# Antibody variants against the TRM112-like protein

The target is the multifunctional methyltransferase subunit TRM112-like protein.

Target sequence: MKLLTHNMLTSKCMKGVTVGYPLKINAFDVKVSEVDFNPEFVSRIIPKLDWNVLYNAAESIGQVEDMPKSIVDDYENNTDFLKKVHRVLLEVEVINGELVCPETGRKFPISNGIPNMLLNEDEV

Starting antibody Fv, numbered sequentially along each chain: VH: QVELVQSGAEVKKPGESLKISCKGSGYSFGYNFLGWVRQAPGKGLEWMGEILAQEGIIEYSPSFQGQVTISADKSISTAYLQWSSLKASDTAMYYCARESDTSTAFAYWGQGTLVTVSS VL: DIALTQPASVSGSPGQSITISCTGTSSDVLKYEPVSWYQQHPGKAPKLMIYEDSKRASGVSNRFSGSKSGNTASLTISGLQAEDEADYYCSSVIKSIRVYVFGGGTKLTVL

Computed backbone of the complex, before any changes:
Amino acid sequence: MKLLTHNMLTSKCMKGVTVGYPLKINAFDVKVSEVDFNPEFVSRIIPKLDWNVLYNAAESIGQVEDMPKSIVDDYENNTDFLKKVHRVLLEVEVINGELVCPETGRKFPISNGIPNMLLNEDEV
Amino acid sequence: QVELVQSGAEVKKPGESLKISCKGSGYSFGYNFLGWVRQAPGKGLEWMGEILAQEGIIEYSPSFQGQVTISADKSISTAYLQWSSLKASDTAMYYCARESDTSTAFAYWGQGTLVTVSS
Amino acid sequence: DIALTQPASVSGSPGQSITISCTGTSSDVLKYEPVSWYQQHPGKAPKLMIYEDSKRASGVSNRFSGSKSGNTASLTISGLQAEDEADYYCSSVIKSIRVYVFGGGTKLTVL
């Protein structure tokens, strides 16, 4: 599971859940793999992120490194910043672990980098 | 130029399945969020969900989760909206819309696909 | 539930200015989230007019302006013309629940 994916995931469709975001990460296995840098894509996705959620997720799995706590001004022209975002967002991957609903404690397994967000009928 | 071309109008009966399409051109498909918007006859616009096909990220409105399936085939630059069992209340115009390069606003719209579900 | 409230209809005469309001049902929802405005003529797809509260989309006349104060966004059309007769929708993305929302729409009539 890439941290971009985590930033977009919620348990809001679960019965009794109001927000269901962010999901807590319990990472058992984390891998960092090279992904081709696309600065235009990274620039476009930044305003769509919850930055605090991304930062806290990266910190919770020991992968925040030197990423700023806030989005820098004029980031579109800041290649060093975009590379830091690219690494955290797309190159860091939780291979095995679980996501936990912040309201109910419901656990969703992550296996081979794929979170299983499926709900039973009695949970919807 | 960015263009979104949708499949033609559909006339269906309740309980039938349906898959409608939206083909994107003039941009790197899958690198922008592509959304689906419903408009029932005489009603307003309703956001159904979106897909970022390059990363396989799909987001649904809570009102439509479990009601439809959003998917894409990057090899043919096409997104899909699919029902397994249509209801009469699914009668509506369905638009695909792409977010702009610099904002969350829907800058590009398909022409719409009219779906009519009647017994 | 988070919704955007618009008046059902507004009207004006050619050459006048009109304003369409868009208010969040929560007191703070639009304060922190960007607002967009769409124009829709009958039988046509919506067209983006305004994004990020006040920015005009490419090719949109400067007669259209957007503003936001607190939890209320406004679309103002100056120098009203017959072709401005359409439905207008406000929209925002509610990050706390990861959902896009449209207002109920406003029918503009040009008399």

All structures and binding outcomes here are computed predictions, with no experiment behind them.

## The heavy-chain loops at target Phe41 and Arg44

The heavy Y31L+E55L variant is predicted to bind far less strongly than the start, which remains the working design. Originally, heavy Tyr31 rests against target Phe41 and heavy Glu55 forms a salt bridge with target Lys2. Leucines supply neither the aromatic ring nor the charge, but the mutant cannot be placed reliably on the target, so we cannot tell which change does the damage.

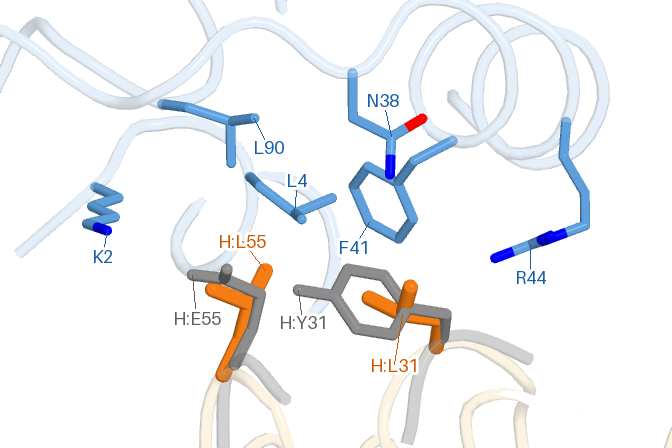
Heavy Y31L+E55L near target Lys2 and Phe41, with old side chains gray, new ones orange and target residues blue. Throughout, dashed lines are the polar contacts of just the one model drawn; some don't hold up in repeat predictions, and the text doesn't count them.

Carrying heavy L52F, the binder is predicted to bind worse than the working design. The ring keeps the leucine's contact with target Phe41 and also reaches Leu4. Although new contacts appear elsewhere, heavy Phe33 leaves target Ile45 and Lys48, and heavy Glu59 leaves target Met8. The extra bulk may unsettle its neighbours, and leucine stays.

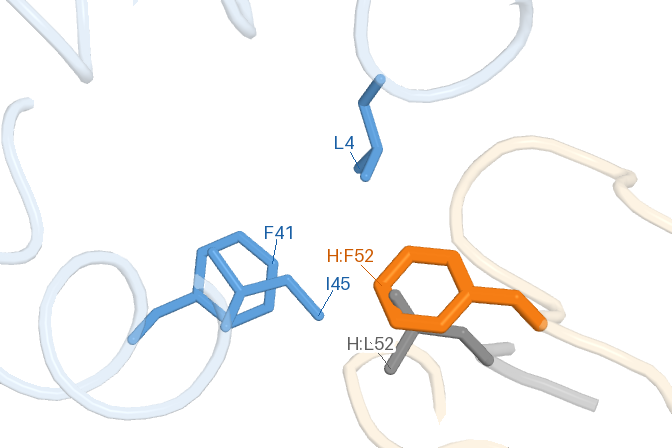
Heavy L52F beside target Leu4, Phe41 and Ile45.

The heavy I57L+D101N mutant looks like a wash in the prediction and is set aside. Leucine covers target Leu4, Thr5 and Met8 as isoleucine does, and asparagine lies against target Arg44 as aspartate does. Both changes roughly preserve side-chain size, which probably explains the tolerance.

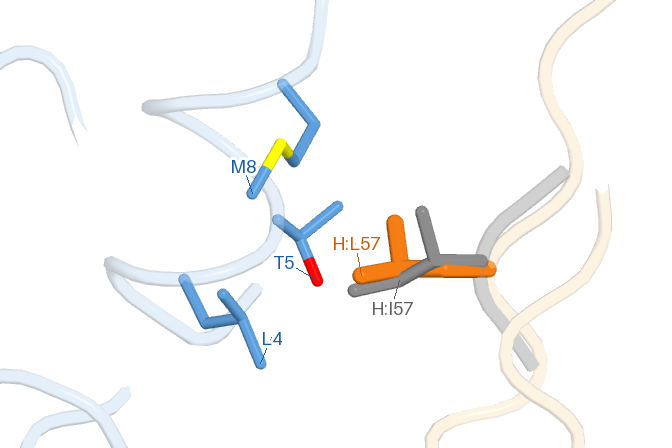
Heavy I57L beside target Leu4, Thr5 and Met8.

The heavy N32S variant is expected to bind about as strongly as the working design, which stands. Asparagine and serine, both short and polar, only graze target Arg44. Heavy Thr104 loses its contact with target Lys48 at no evident cost.

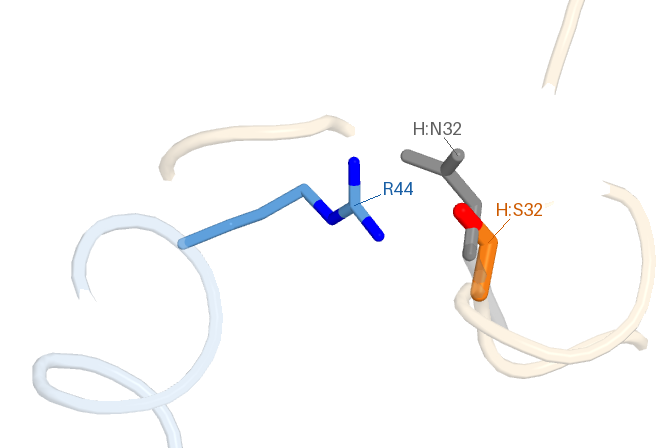
Heavy N32S next to target Arg44.

With heavy N32Y, predicted binding improves, and this becomes the working design. Where asparagine hardly reaches target Arg44, tyrosine lies against it and hydrogen-bonds to target Glu40. That arginine also trades a contact with heavy Asp101 for a salt bridge with heavy Glu99. An aromatic ring suits arginine's flat, charged end, which plausibly helps in this setting.

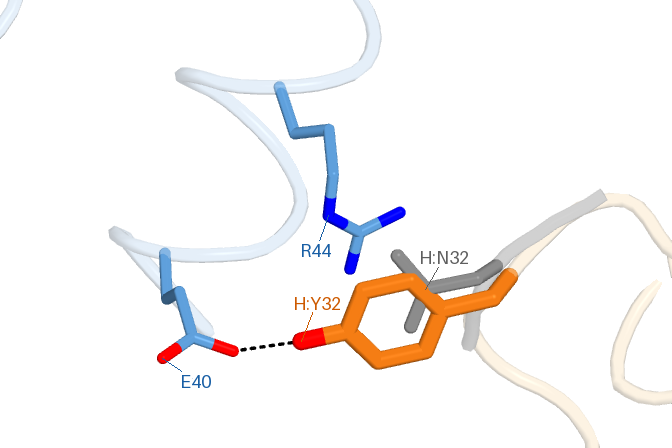
Heavy N32Y with target Glu40 and Arg44.

The heavy Y32R+E55Y mutant looks like a large step backward in the modelling and is dropped. Heavy Arg32 replaces the hydrogen bond to target Glu40 with a salt bridge, but brings positive charge close to target Arg44. Heavy Tyr55 meets target Phe41 and Leu90, giving up the salt bridge to Lys2. Repulsion, the lost charge pair or both could be responsible.

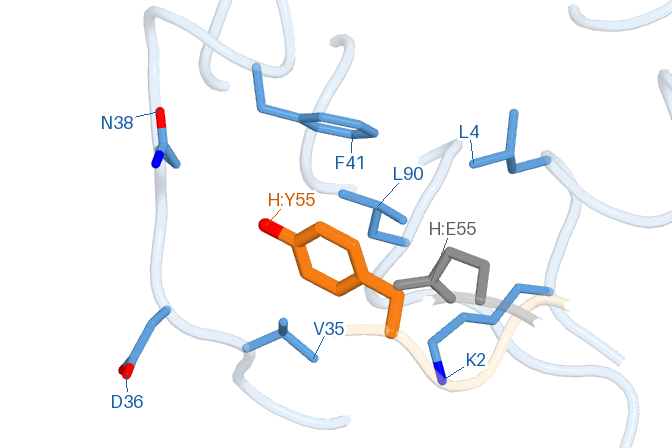
Heavy E55Y among target residues including Lys2, Phe41 and Leu90.

## CDR-L3 and CDR-H3 around target Lys48

The light Y100R variant is predicted to bind as strongly as the working design and is not adopted. Tyrosine only brushes target Lys48, while arginine sets a like charge near it. Light Lys95 meanwhile gains contact with target Lys48 and Leu49, perhaps offsetting the repulsion.

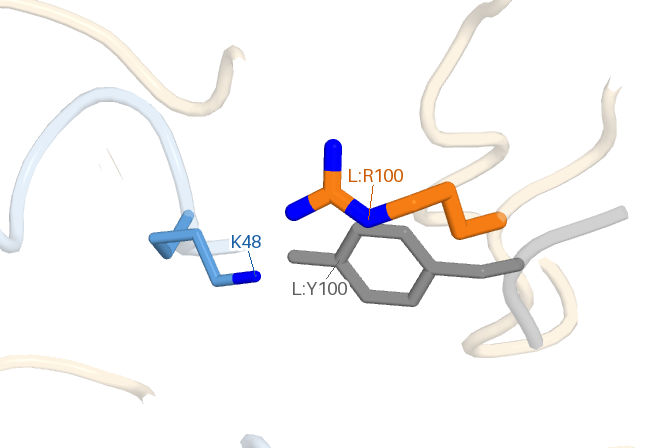
Light Y100R next to target Lys48.

Carrying light V99Y, the binder is expected to bind much like the working design, so valine stays. At this stage the valine scarcely meets target Lys12, whereas tyrosine settles against it. Fuller contact with this loop lysine apparently adds little.

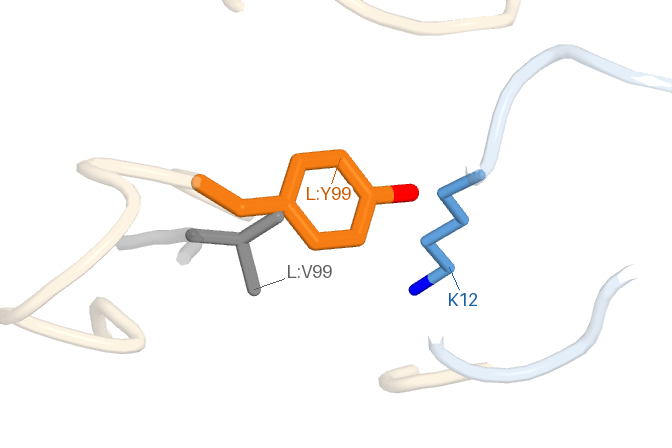
Light V99Y next to target Lys12.

The light V93F mutant looks like an improvement in the prediction and is carried forward. Valine has no consistent partner, but phenylalanine reaches target Lys48, whose long hydrocarbon stem offers a ring a good surface. Heavy Thr104 also picks up target Pro47, and light Lys95 picks up target Leu49. Closer packing here seems to outweigh the lost hydrogen bond between heavy Tyr32 and target Glu40.

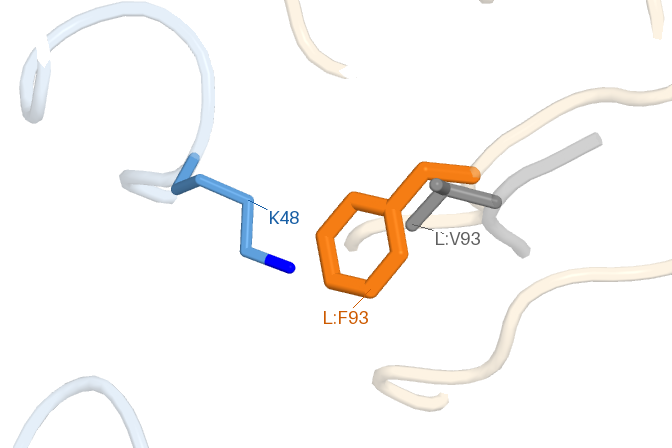
Light V93F beside target Lys48.

The heavy E99L variant is predicted to bind more strongly and becomes the working design. Glutamate both lies against target Lys48 and forms a salt bridge with it; leucine keeps only the nonpolar contact. The lysine now pairs with heavy Glu59, though it loses a hydrogen bond from light Tyr100 and sits near the positive light Arg98. My reading is that leucine suits the lysine's stem and is cheaper to bury, provided another acid takes care of the charged tip.

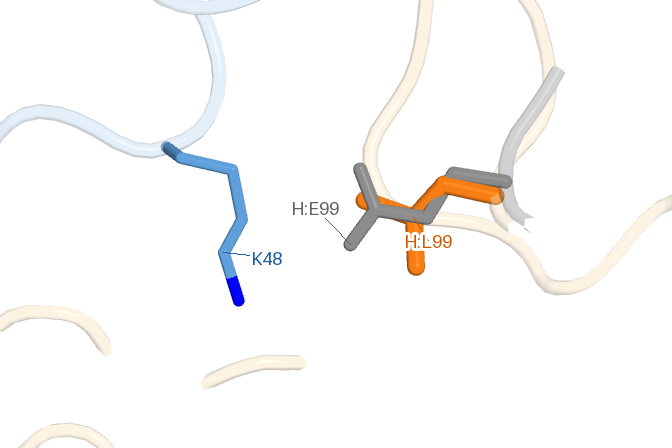
Heavy E99L beside target Lys48.

With heavy T104I, computed binding is about level, and threonine is retained. Both side chains are branched close to the backbone, and both touch target Pro47 and Lys48, suggesting that the hydroxyl is dispensable. Light Lys95 lets go of target Asp50 with little consequence.

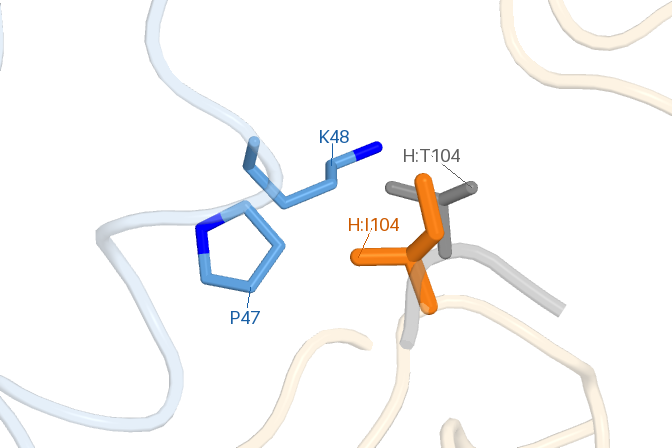
Heavy T104I with target Pro47 and Lys48.

Honestly, the heavy Y32S mutant looks like a wash in the modelling, so tyrosine stays. Serine gives up the ring's packing against target Arg44 but still hydrogen-bonds to it, and heavy Asp101 gains a salt bridge to the same arginine. Tyrosine's earlier advantage therefore seems to depend on context, fading when other contacts can hold that residue.

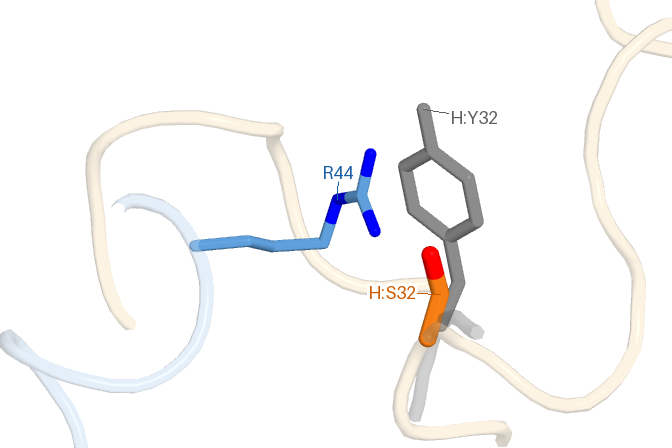
Heavy Y32S next to target Arg44.

## The surface spanning target Met8, Tyr21 and Lys48, and its edges

The light R98Y variant is expected to bind far less strongly and is rejected. Arginine stretches across target Asn7, Met8 and Tyr21 and hydrogen-bonds to the backbone of Asn7 and Lys48. Tyrosine touches just Met8 and Lys48, without those bonds, and the salt bridge from heavy Glu59 to target Lys48 also goes. Arginine's reach and hydrogen-bond donors appear to be worth much more than the cost of its charge near the lysine.

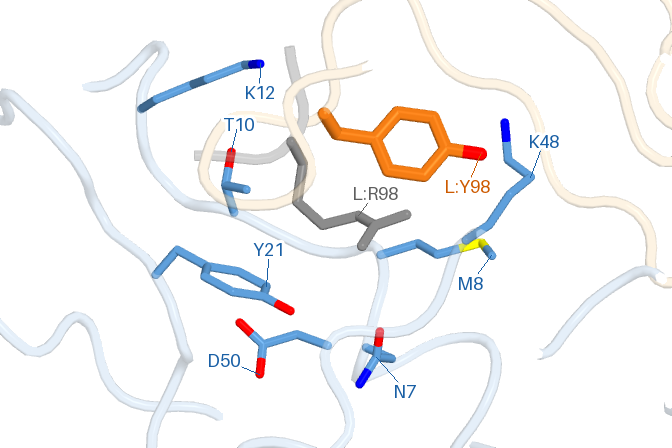
Light R98Y among target residues including Asn7, Met8, Tyr21 and Lys48.

Carrying heavy T102P + light Y100R, the binder is predicted to bind better, and both changes join the working design. Heavy Thr102 only skims target Pro47, whereas proline rests against target Glu76. Light Arg100 again puts a like charge near target Lys48, and light Lys95 again gains contact with that lysine. Heavy Asp101 also forms a salt bridge with target Arg44. Proline may steady the loop, but Y100R was neutral alone on a different background, so the credit belongs to the pair.

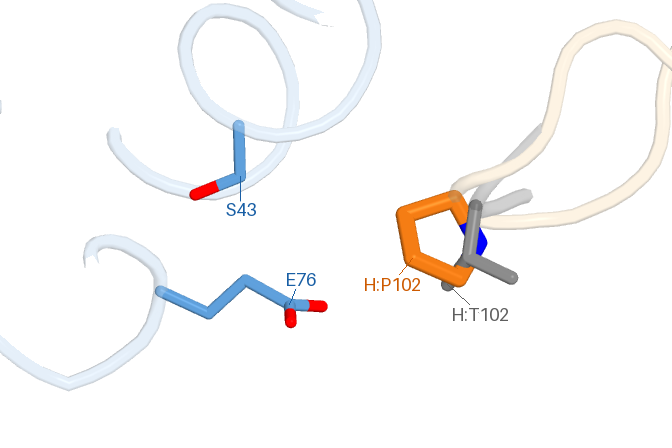
Heavy T102P with target Ser43 and Glu76.

The heavy T104P + light R98Q mutant looks like a step backward in the prediction and is not kept. Proline retains the threonine's contact with target Pro47 but loses Lys48. Glutamine still meets target Met8 and Tyr21, but lacks the arginine's contact with Thr10 and its hydrogen bonds to Lys12 and the Lys48 backbone. Both changes withdraw from target Lys48, so either could contribute.

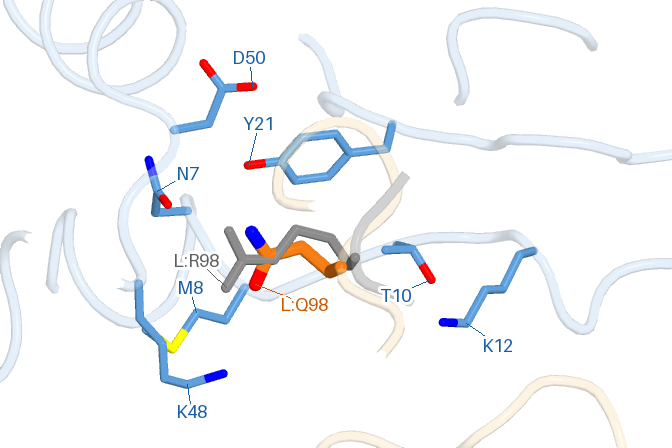
Light R98Q among target residues including Met8, Thr10, Tyr21 and Lys48.

The heavy E59F + light F93W variant is predicted to bind much more weakly, leaving the working design unchanged. Heavy Phe59 still touches target Met8 but cannot reproduce the glutamate's salt bridge to Lys48. Light Trp93 keeps a ring against that lysine and adds a hydrogen bond to its backbone, while heavy Phe33 loses target Met8. I suspect the cost lies in crowding a charge with rings while removing an acidic partner, though neither change is tested alone.

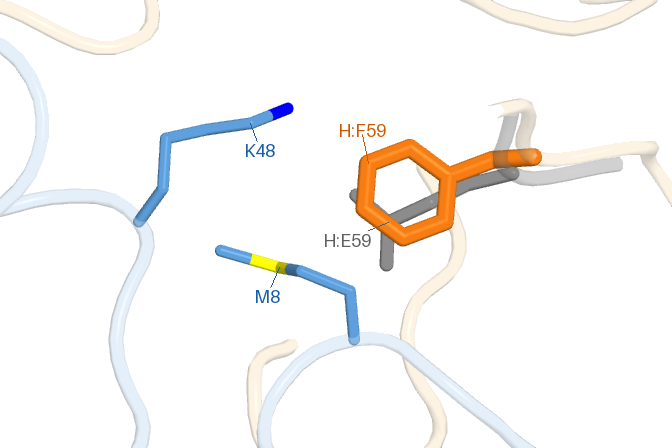
Heavy E59F with target Met8 and Lys48.

With heavy Y31A + light R98Y, modelled binding is far worse, and neither change is kept. Heavy Ala31 preserves the backbone hydrogen bond to target Arg44 but has no ring to lay against Phe41. Light Tyr98 hydrogen-bonds to target Lys48 this time, yet abandons Thr10 and Tyr21, and the heavy Glu59 salt bridge breaks again. Since R98Y is already very damaging alone, the alanine's share is uncertain.

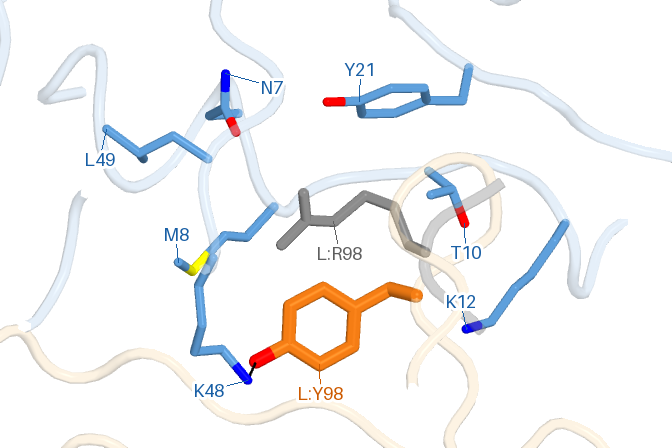
Light R98Y among target residues including Thr10, Tyr21 and Lys48.

## The whole interface

The best design carries heavy N32Y+E99L+T102P and light V93F+Y100R. It is predicted to bind far better than the start, with a confidently modelled interface.

Its sequence: VH: QVELVQSGAEVKKPGESLKISCKGSGYSFGYYFLGWVRQAPGKGLEWMGEILAQEGIIEYSPSFQGQVTISADKSISTAYLQWSSLKASDTAMYYCARLSDPSTAFAYWGQGTLVTVSS VL: DIALTQPASVSGSPGQSITISCTGTSSDVLKYEPVSWYQQHPGKAPKLMIYEDSKRASGVSNRFSGSKSGNTASLTISGLQAEDEADYYCSSFIKSIRVRVFGGGTKLTVL

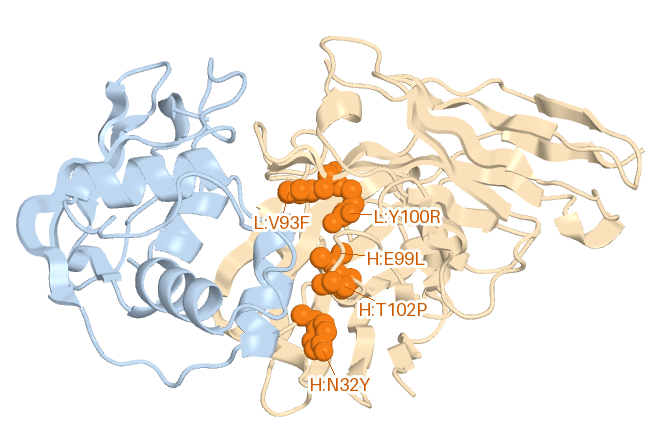
The whole final complex, with the target pale blue, the binder pale orange and side chains that differ from the start as orange spheres.

The predictions favor a binder that serves both parts of target Lys48: nonpolar side chains at heavy 33, heavy 99 and light 93 for its stem, and the acids heavy Glu50 and Glu59 for its charge. They also favor arginine at light 98, spanning target Met8, Thr10, Tyr21 and the Lys48 backbone. Every mutant that replaces it fares worse.

Along the same target helix, the favored arrangement sets heavy Tyr31 and Leu52 against target Phe41, while a hydrogen-bonding residue at heavy 32 and the acidic heavy Asp101 hold target Arg44. Heavy Glu55 pairs with target Lys2, and either isoleucine or leucine at heavy 57 covers target Leu4, Thr5 and Met8. Heavy Pro102 and light Arg100 are favored together.

The predictions argue against extra bulk at heavy 52. More tentatively, because the evidence comes from paired changes, they disfavor removing the acids at heavy 55 and 59, losing the ring at heavy 31, or placing a positive charge at heavy 32 beside target Arg44.